Our target is a bacterial transcriptional repressor. The site is the edge of one of its β-strands, together with a neighbouring hydrophobic patch and an acidic loop.

Here is the target sequence: MKKGQTDNSLDIFIEACKKNGLKVTPQRVEIYKELIKLNDHPSATEIYQRIKKKFPHISFDTVNRTLQKLVETGIARLVEDYEDIKRYDGIMERHHHFHCLKCHRIIDVYDKRLEEINIPPVLANQFTVVDTKIVFAGICDQCKK

And here is our starting design, an 81-residue minibinder: SRYRIREIRRENGTIIFDIDFDDPLQSLLELAFRYAREYAGVTADDELYVTIIIDLDGNTVIIIRARDGRAIFRFRARRLQ

The binder's third strand pairs with the target's backbone from Thr128 to Ala137. Its helix covers the target's Pro120, Leu123 and Phe127, and its Arg65 forms a salt bridge with the target's Glu80. Every structure and outcome we discuss is a computed view of the interface, not a laboratory measurement. Each step mutates the best binder design so far.

## Step 1: positions 37 and 44

Swapped into the starting design, p.Arg37Ser/p.Ala44Ser leaves predicted binding about the same, so we keep the original. Ser37 still touches the target's Phe127. Position 44 holds the target's Thr128 through a backbone hydrogen bond, which serine supplies just as alanine does.

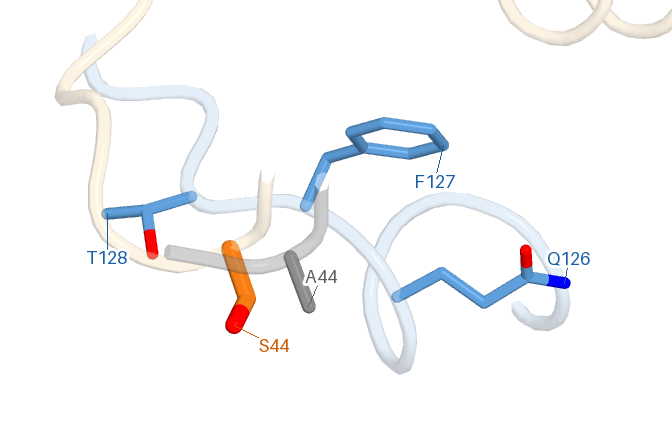
Here is p.Ala44Ser beside target Gln126, Phe127 and Thr128, with the old side chain gray, the new one orange and target residues blue. Each close-up shows one of several predicted models, with close polar atoms joined by dashes; only those that persist from model to model count as bonds in the text.

## Step 2: positions 44 and 47

In terms of predicted binding, p.Ala44Arg/p.Glu47Pro is roughly on par with the best design so far, and is set aside. Arg44 adds contacts with the target's Asn125 and Gln126, while Pro47 largely lets go of its Val130. Gain and loss may cancel.

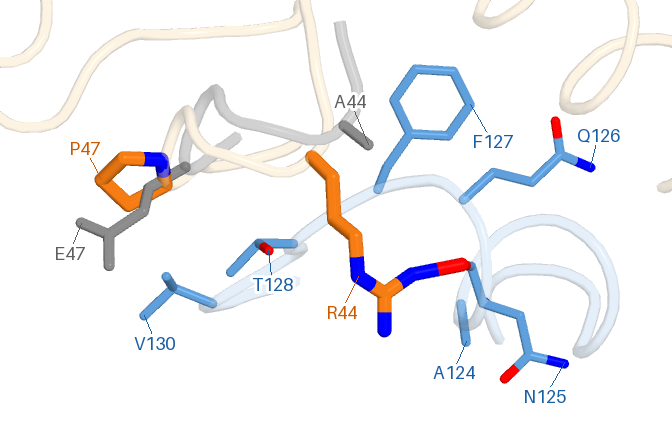
We see p.Ala44Arg/p.Glu47Pro with target Asn125, Gln126, Thr128 and Val130.

## Step 3: positions 37 and 48

For p.Arg37Asn/p.Leu48Ser, the computed verdict is no real change, and neither mutation stays. Asn37 still meets the target's Phe127. Ser48 loses leucine's contact with that ring but preserves the strand pairing, and the binder's Ala44 now touches the ring, perhaps compensating.

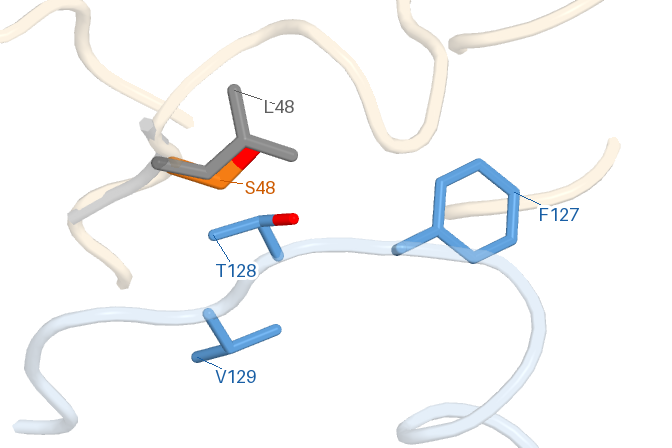
This is p.Leu48Ser beside target Phe127, Thr128 and Val129.

## Step 4: positions 47 and 53

The p.Glu47Ile/p.Ile53Ser variant is predicted to associate far less readily than the best design so far, and is dropped. Glu47 lay against the target's Val130, and Ile53 against its Tyr82 and Val135. The variant cannot be placed reliably, so we have no new contacts to read. Losing hydrophobic bulk at 53 is a plausible cause, but either mutation could be responsible.

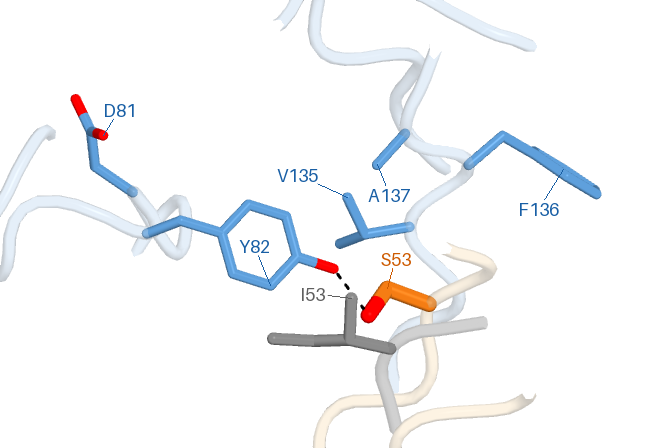
Here p.Ile53Ser appears with target Tyr82 and Val135.

## Step 5: positions 26 and 52

Introducing p.Gln26Ile/p.Ile52Ala hardly alters modelled binding, so the starting design stands. Ile26 gives up glutamine's hydrogen bond to the target's Asn118 backbone and its contact with Pro120. Ala52 retains the backbone bonds to the target's Lys133 and Val135, and new packing elsewhere may offset the losses.

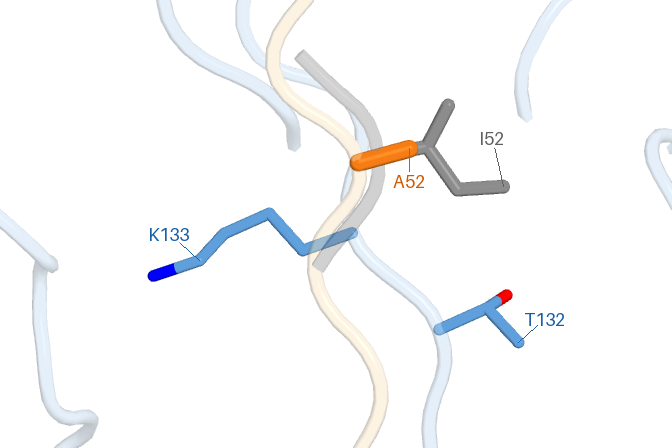
We see p.Ile52Ala near target Thr132 and Lys133.

## Step 6: positions 52 and 53

As for binding, p.Ile52Asn/p.Ile53Val is expected to leave us about level, and is not kept. Asn52 adds a hydrogen bond to the target's Lys133 backbone. Val53 still rests on the target's Tyr82 and Val135, suggesting that a smaller hydrophobic side chain can do isoleucine's job.

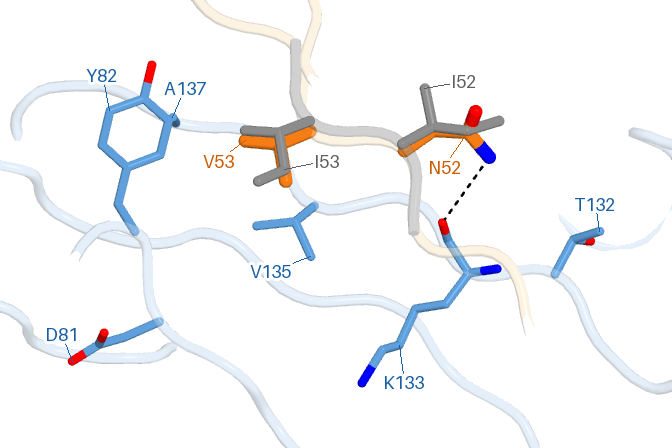
This view shows p.Ile52Asn/p.Ile53Val with target Tyr82, Lys133 and Val135.

## Step 7: positions 46 and 56

With p.Asp46Glu/p.Leu56Phe, the prediction is essentially unchanged, as is our best design. Either acid at 46 only grazes the target's Thr128. Leu56 merely brushed the target's Ala137, whereas phenylalanine reaches its Phe98, so an added aromatic contact need not bring an advantage.

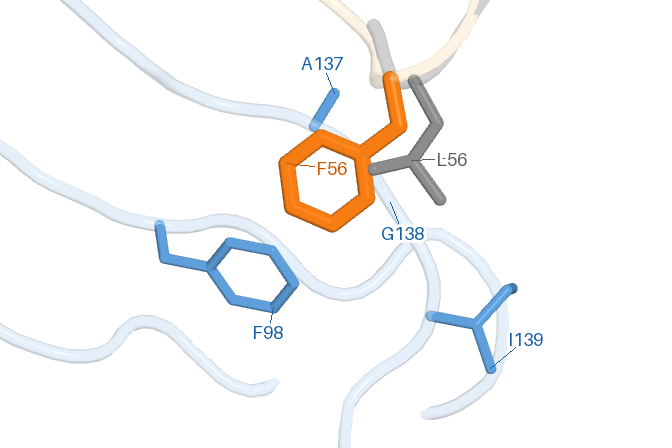
Here is p.Leu56Phe with target Phe98 and Ala137.

## Step 8: positions 30 and 37

The p.Glu30Leu/p.Arg37Pro variant is modelled as associating about as readily as the best design so far, and goes no further. Leu30 keeps the target's Pro120 and trades Val122 for Leu123, all hydrophobic partners. Proline often strains a helix, yet Pro37 still contacts the target's Phe127.

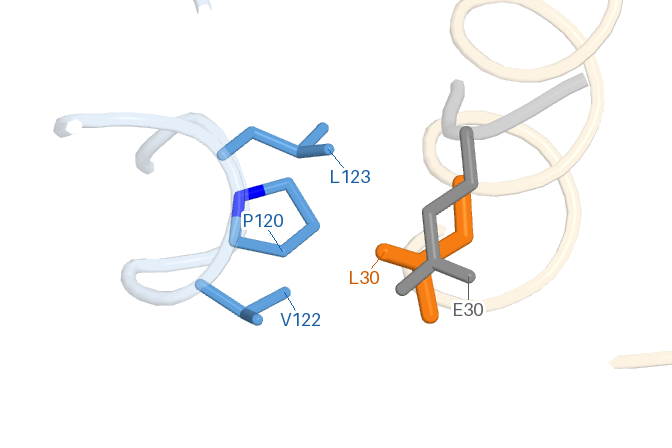
We see p.Glu30Leu beside target Pro120, Val122 and Leu123.

## Step 9: positions 26 and 56

Swapped in together, p.Gln26Ile/p.Leu56Pro boosts predicted binding, and we carry both forward. Ile26 again loses glutamine's contacts. Pro56 settles against the target's Gly138, and the binder's Arg67 gains a hydrogen bond to the target's Glu72 backbone. Proline may help by stiffening its loop. Ile26 brought no gain alongside Ala52, but neither mutation is tested alone, so the credit belongs to the pair.

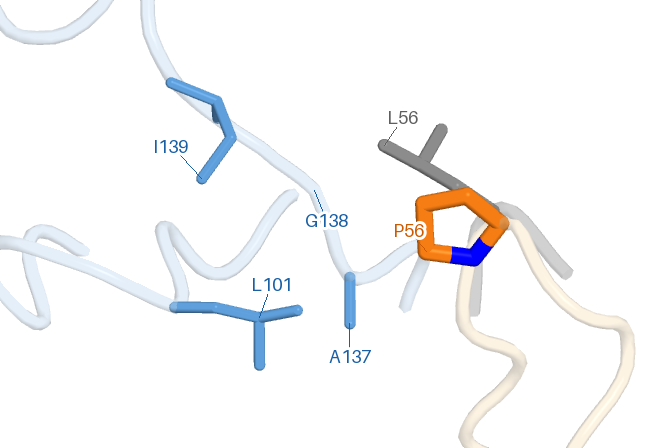
This is p.Leu56Pro near target Ala137 and Gly138.

## Step 10: positions 37 and 71

In terms of computed binding, p.Arg37Phe/p.Ala71Arg is superior to the best design so far, and both mutations stay. Phe37 gives up a hydrogen bond that arginine had made to the target's Gln126, but offers an aromatic partner to its Phe127. Arg71 has no lasting contact, though its charge could suit the acidic loop, where the binder's Arg74 now bonds to the backbone of target Asp81 and Tyr82. We cannot separate these effects.

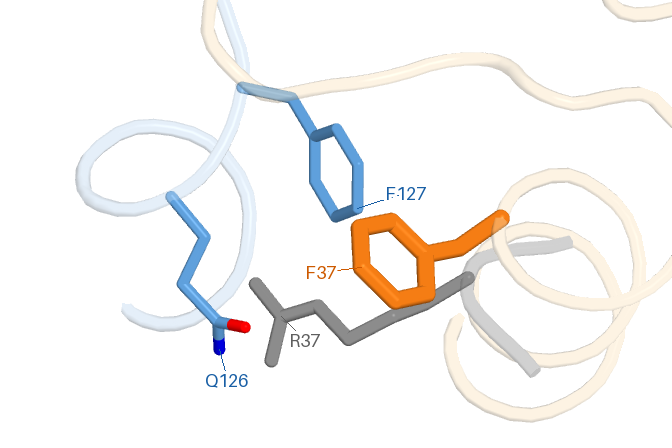
Here p.Arg37Phe appears with target Gln126 and Phe127.

## Step 11: positions 48 and 65

For p.Leu48Trp/p.Arg65Lys, the prediction is a large regression, and we discard it. Trp48 keeps the strand pairing but leaves the target's Phe127. Lys65 keeps the salt bridge to the target's Glu80, but loses arginine's packing against that residue and Leu78. Tryptophan may be too bulky, or charge alone may be insufficient at 65.

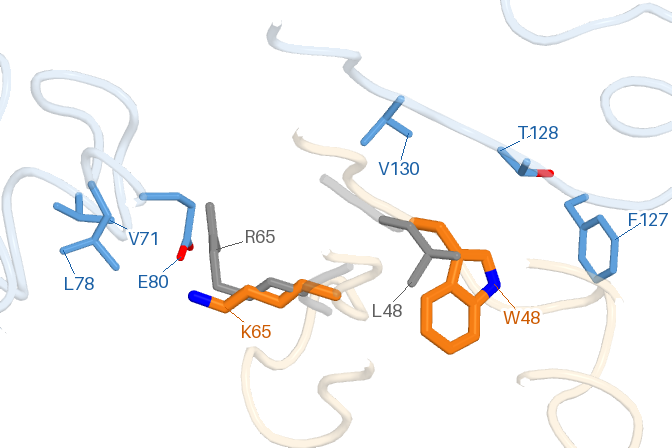
We see p.Leu48Trp/p.Arg65Lys with target Leu78, Glu80 and Phe127.

## Step 12: position 55

The p.Asp55Phe variant is expected to associate less readily, so aspartate stays. Where Asp55 hardly reached the target, phenylalanine presses on its Tyr82, Leu101 and Ala137. However, the binder's Val61 and Arg65 lose their packing on target Tyr82 and Glu80, respectively. The ring may be disturbing more useful contacts.

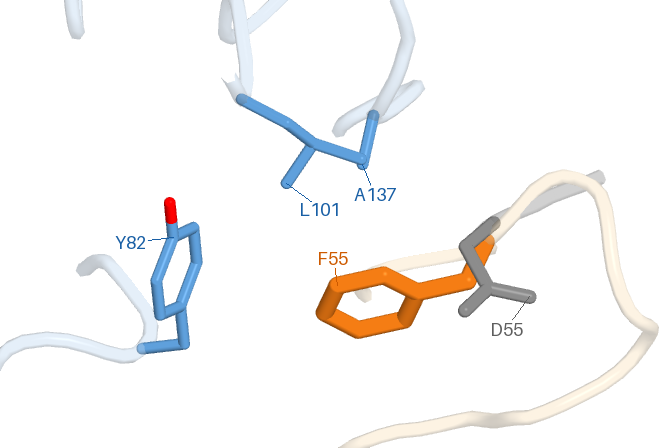
This view shows p.Asp55Phe among target Tyr82, Leu101 and Ala137.

## Step 13: positions 67 and 74

Placed in the best design so far, p.Arg67Leu/p.Arg74Asp severely impairs predicted binding and is rejected. Both arginines' hydrogen bonds to the target backbone vanish, at Glu72 for position 67, and at Asp81 and Tyr82 for position 74. Asp74 also puts negative charge near the acidic loop, which probably adds to the cost.

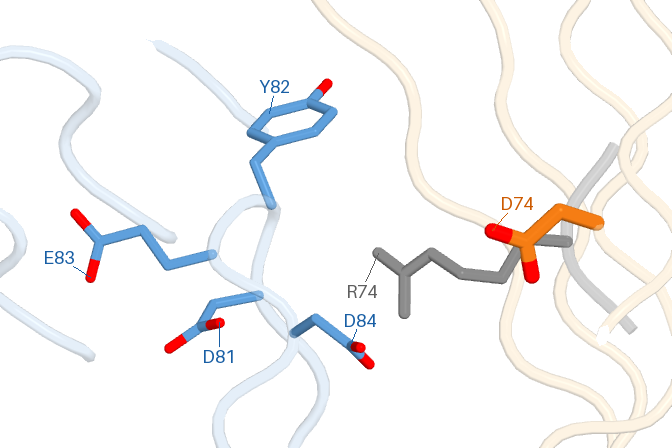
Here is p.Arg74Asp with target Asp81, Tyr82, Glu83 and Asp84.

## Step 14: position 52

In modelled binding, p.Ile52Met is about equal to the best design so far, and isoleucine remains. Methionine makes the same backbone bonds and likewise touches the target's Ile134. Together with the alanine and asparagine variants, this suggests that position 52 works mainly through its backbone.

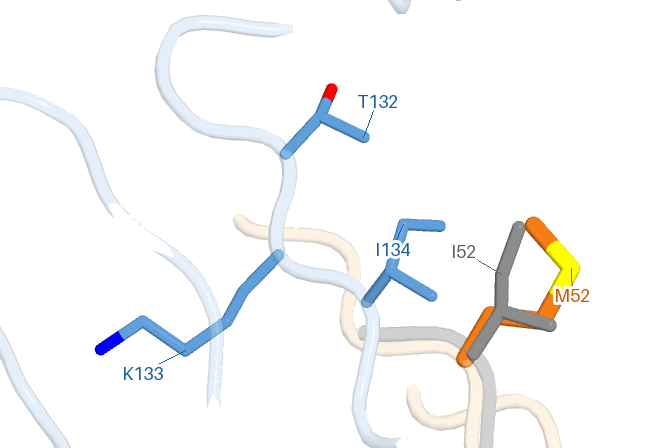
We see p.Ile52Met beside target Lys133 and Ile134.

## Step 15: position 48

For p.Leu48Tyr, the computed verdict is an improvement, and we adopt it. Tyrosine preserves the backbone bonds to the target's Thr128 and Val130, yet loses leucine's contact with Phe127, so its own contacts do not explain the gain. The binder's helix may settle differently: its Leu29 now meets target Ile119 and Leu123, and its Glu30 meets target Val122, although some other packing is lost.

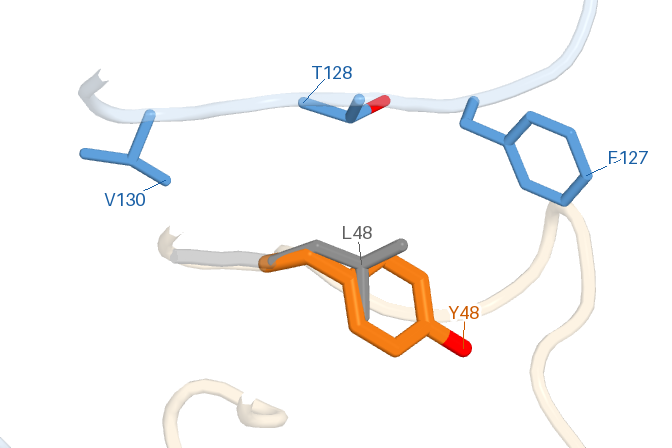
This is p.Leu48Tyr near target Phe127, Thr128 and Val130.

## Step 16: positions 65 and 67

The p.Arg65Glu/p.Arg67Met variant is predicted to associate far less readily, and is dropped. Position 65 exchanges its salt bridge with the target's Glu80 for a close approach of like charges. Position 67 only skims the target before and after, so repulsion at 65 is the likelier cause, though it is not isolated.

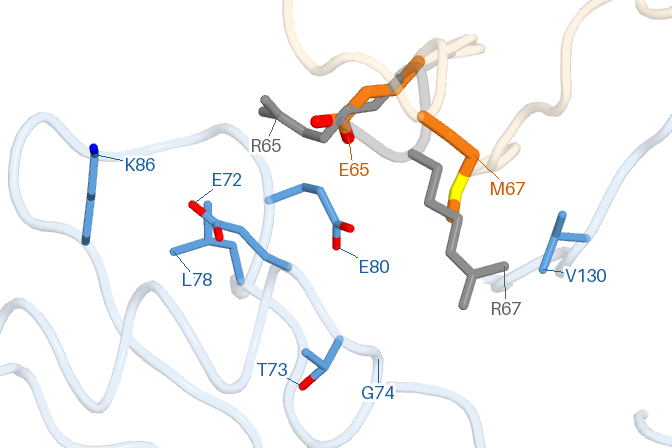
Here p.Arg65Glu/p.Arg67Met appears with target Glu72, Leu78, Glu80 and Val130.

## Step 17: position 49

Swapping in p.Tyr49Glu sharply weakens modelled binding, so tyrosine stays. Its ring lay against the target's Arg77, Val130 and Asp131. Glutamate gains a salt bridge to the target's Lys133, but sacrifices that packing and sits near the negative Asp131. The new bridge apparently cannot cover those costs.

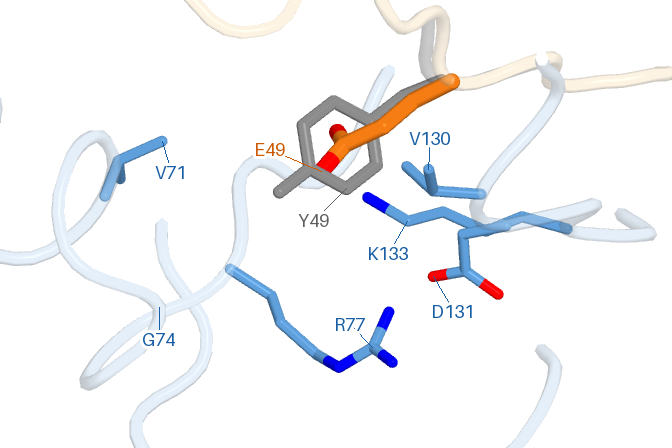
We see p.Tyr49Glu among target Arg77, Val130, Asp131 and Lys133.

## Step 18: positions 46 and 47

In terms of predicted binding, p.Asp46Gln/p.Glu47Lys is far inferior to the best design so far, and is not kept. Gln46 still grazes the target's Thr128, and Lys47 still lies on its Thr128 and Val130, so local contacts explain little. The charge shift may act indirectly, since the binder's Leu29, Tyr49 and Val61 all lose some packing.

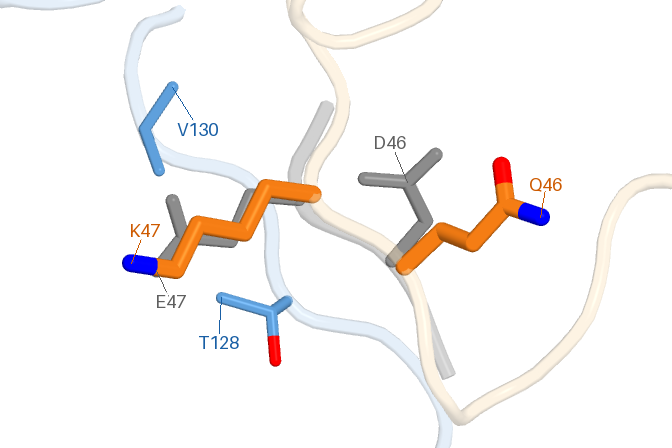
This view shows p.Asp46Gln/p.Glu47Lys with target Thr128 and Val130.

## What the predictions favor

The overall best design carries p.Gln26Ile/p.Arg37Phe/p.Leu48Tyr/p.Leu56Pro/p.Ala71Arg. It is predicted to bind far better than the starting design, with a confidently modelled interface.

Here is its sequence: SRYRIREIRRENGTIIFDIDFDDPLISLLELAFRYAFEYAGVTADDEYYVTIIIDPDGNTVIIIRARDGRRIFRFRARRLQ

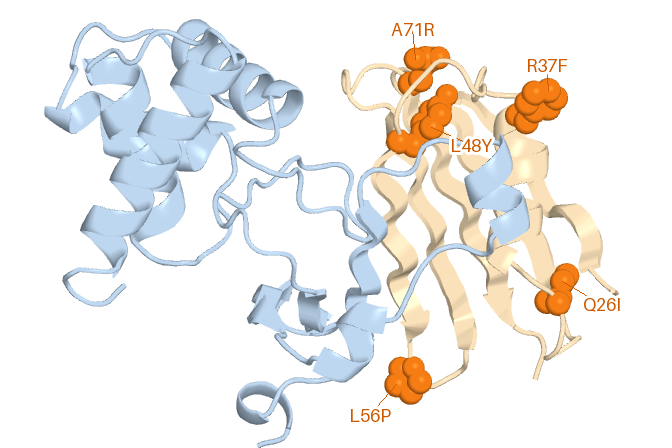
The whole complex shows the target in pale blue and the binder in pale orange, with the mutated side chains as orange spheres.

So what does this target want? The predictions favor a binder strand that pairs with the target's edge through the backbone of positions 48, 50, 52 and 54. Position 52 tolerates varied side chains, while tyrosine fares best of those tried at 48. Between them, the favored choices are an aromatic ring at 49 and a branched hydrophobic residue at 53, facing the target's Tyr82 and Val135.

On one flank, they favor hydrophobic cover for the target's Ile119, Leu123 and Phe127, supplied by the binder's Leu29, Phe33, Phe37 and Val42, although position 37 is tolerant. On the other, they favor binder arginines at 65 and 74, engaging the target's Glu80 and the backbone of its acidic loop. The binder's Ile26 with Pro56, and Phe37 with Arg71, are supported only as pairs.

They disfavor glutamate at binder position 49 and phenylalanine at 55. With less certainty, because the mutations come in pairs, they also warn against serine at 53, tryptophan at 48, removing both acids at 46 and 47, and replacing the arginines at 65, 67 and 74, particularly where that turns a negative charge toward the target's acidic loop.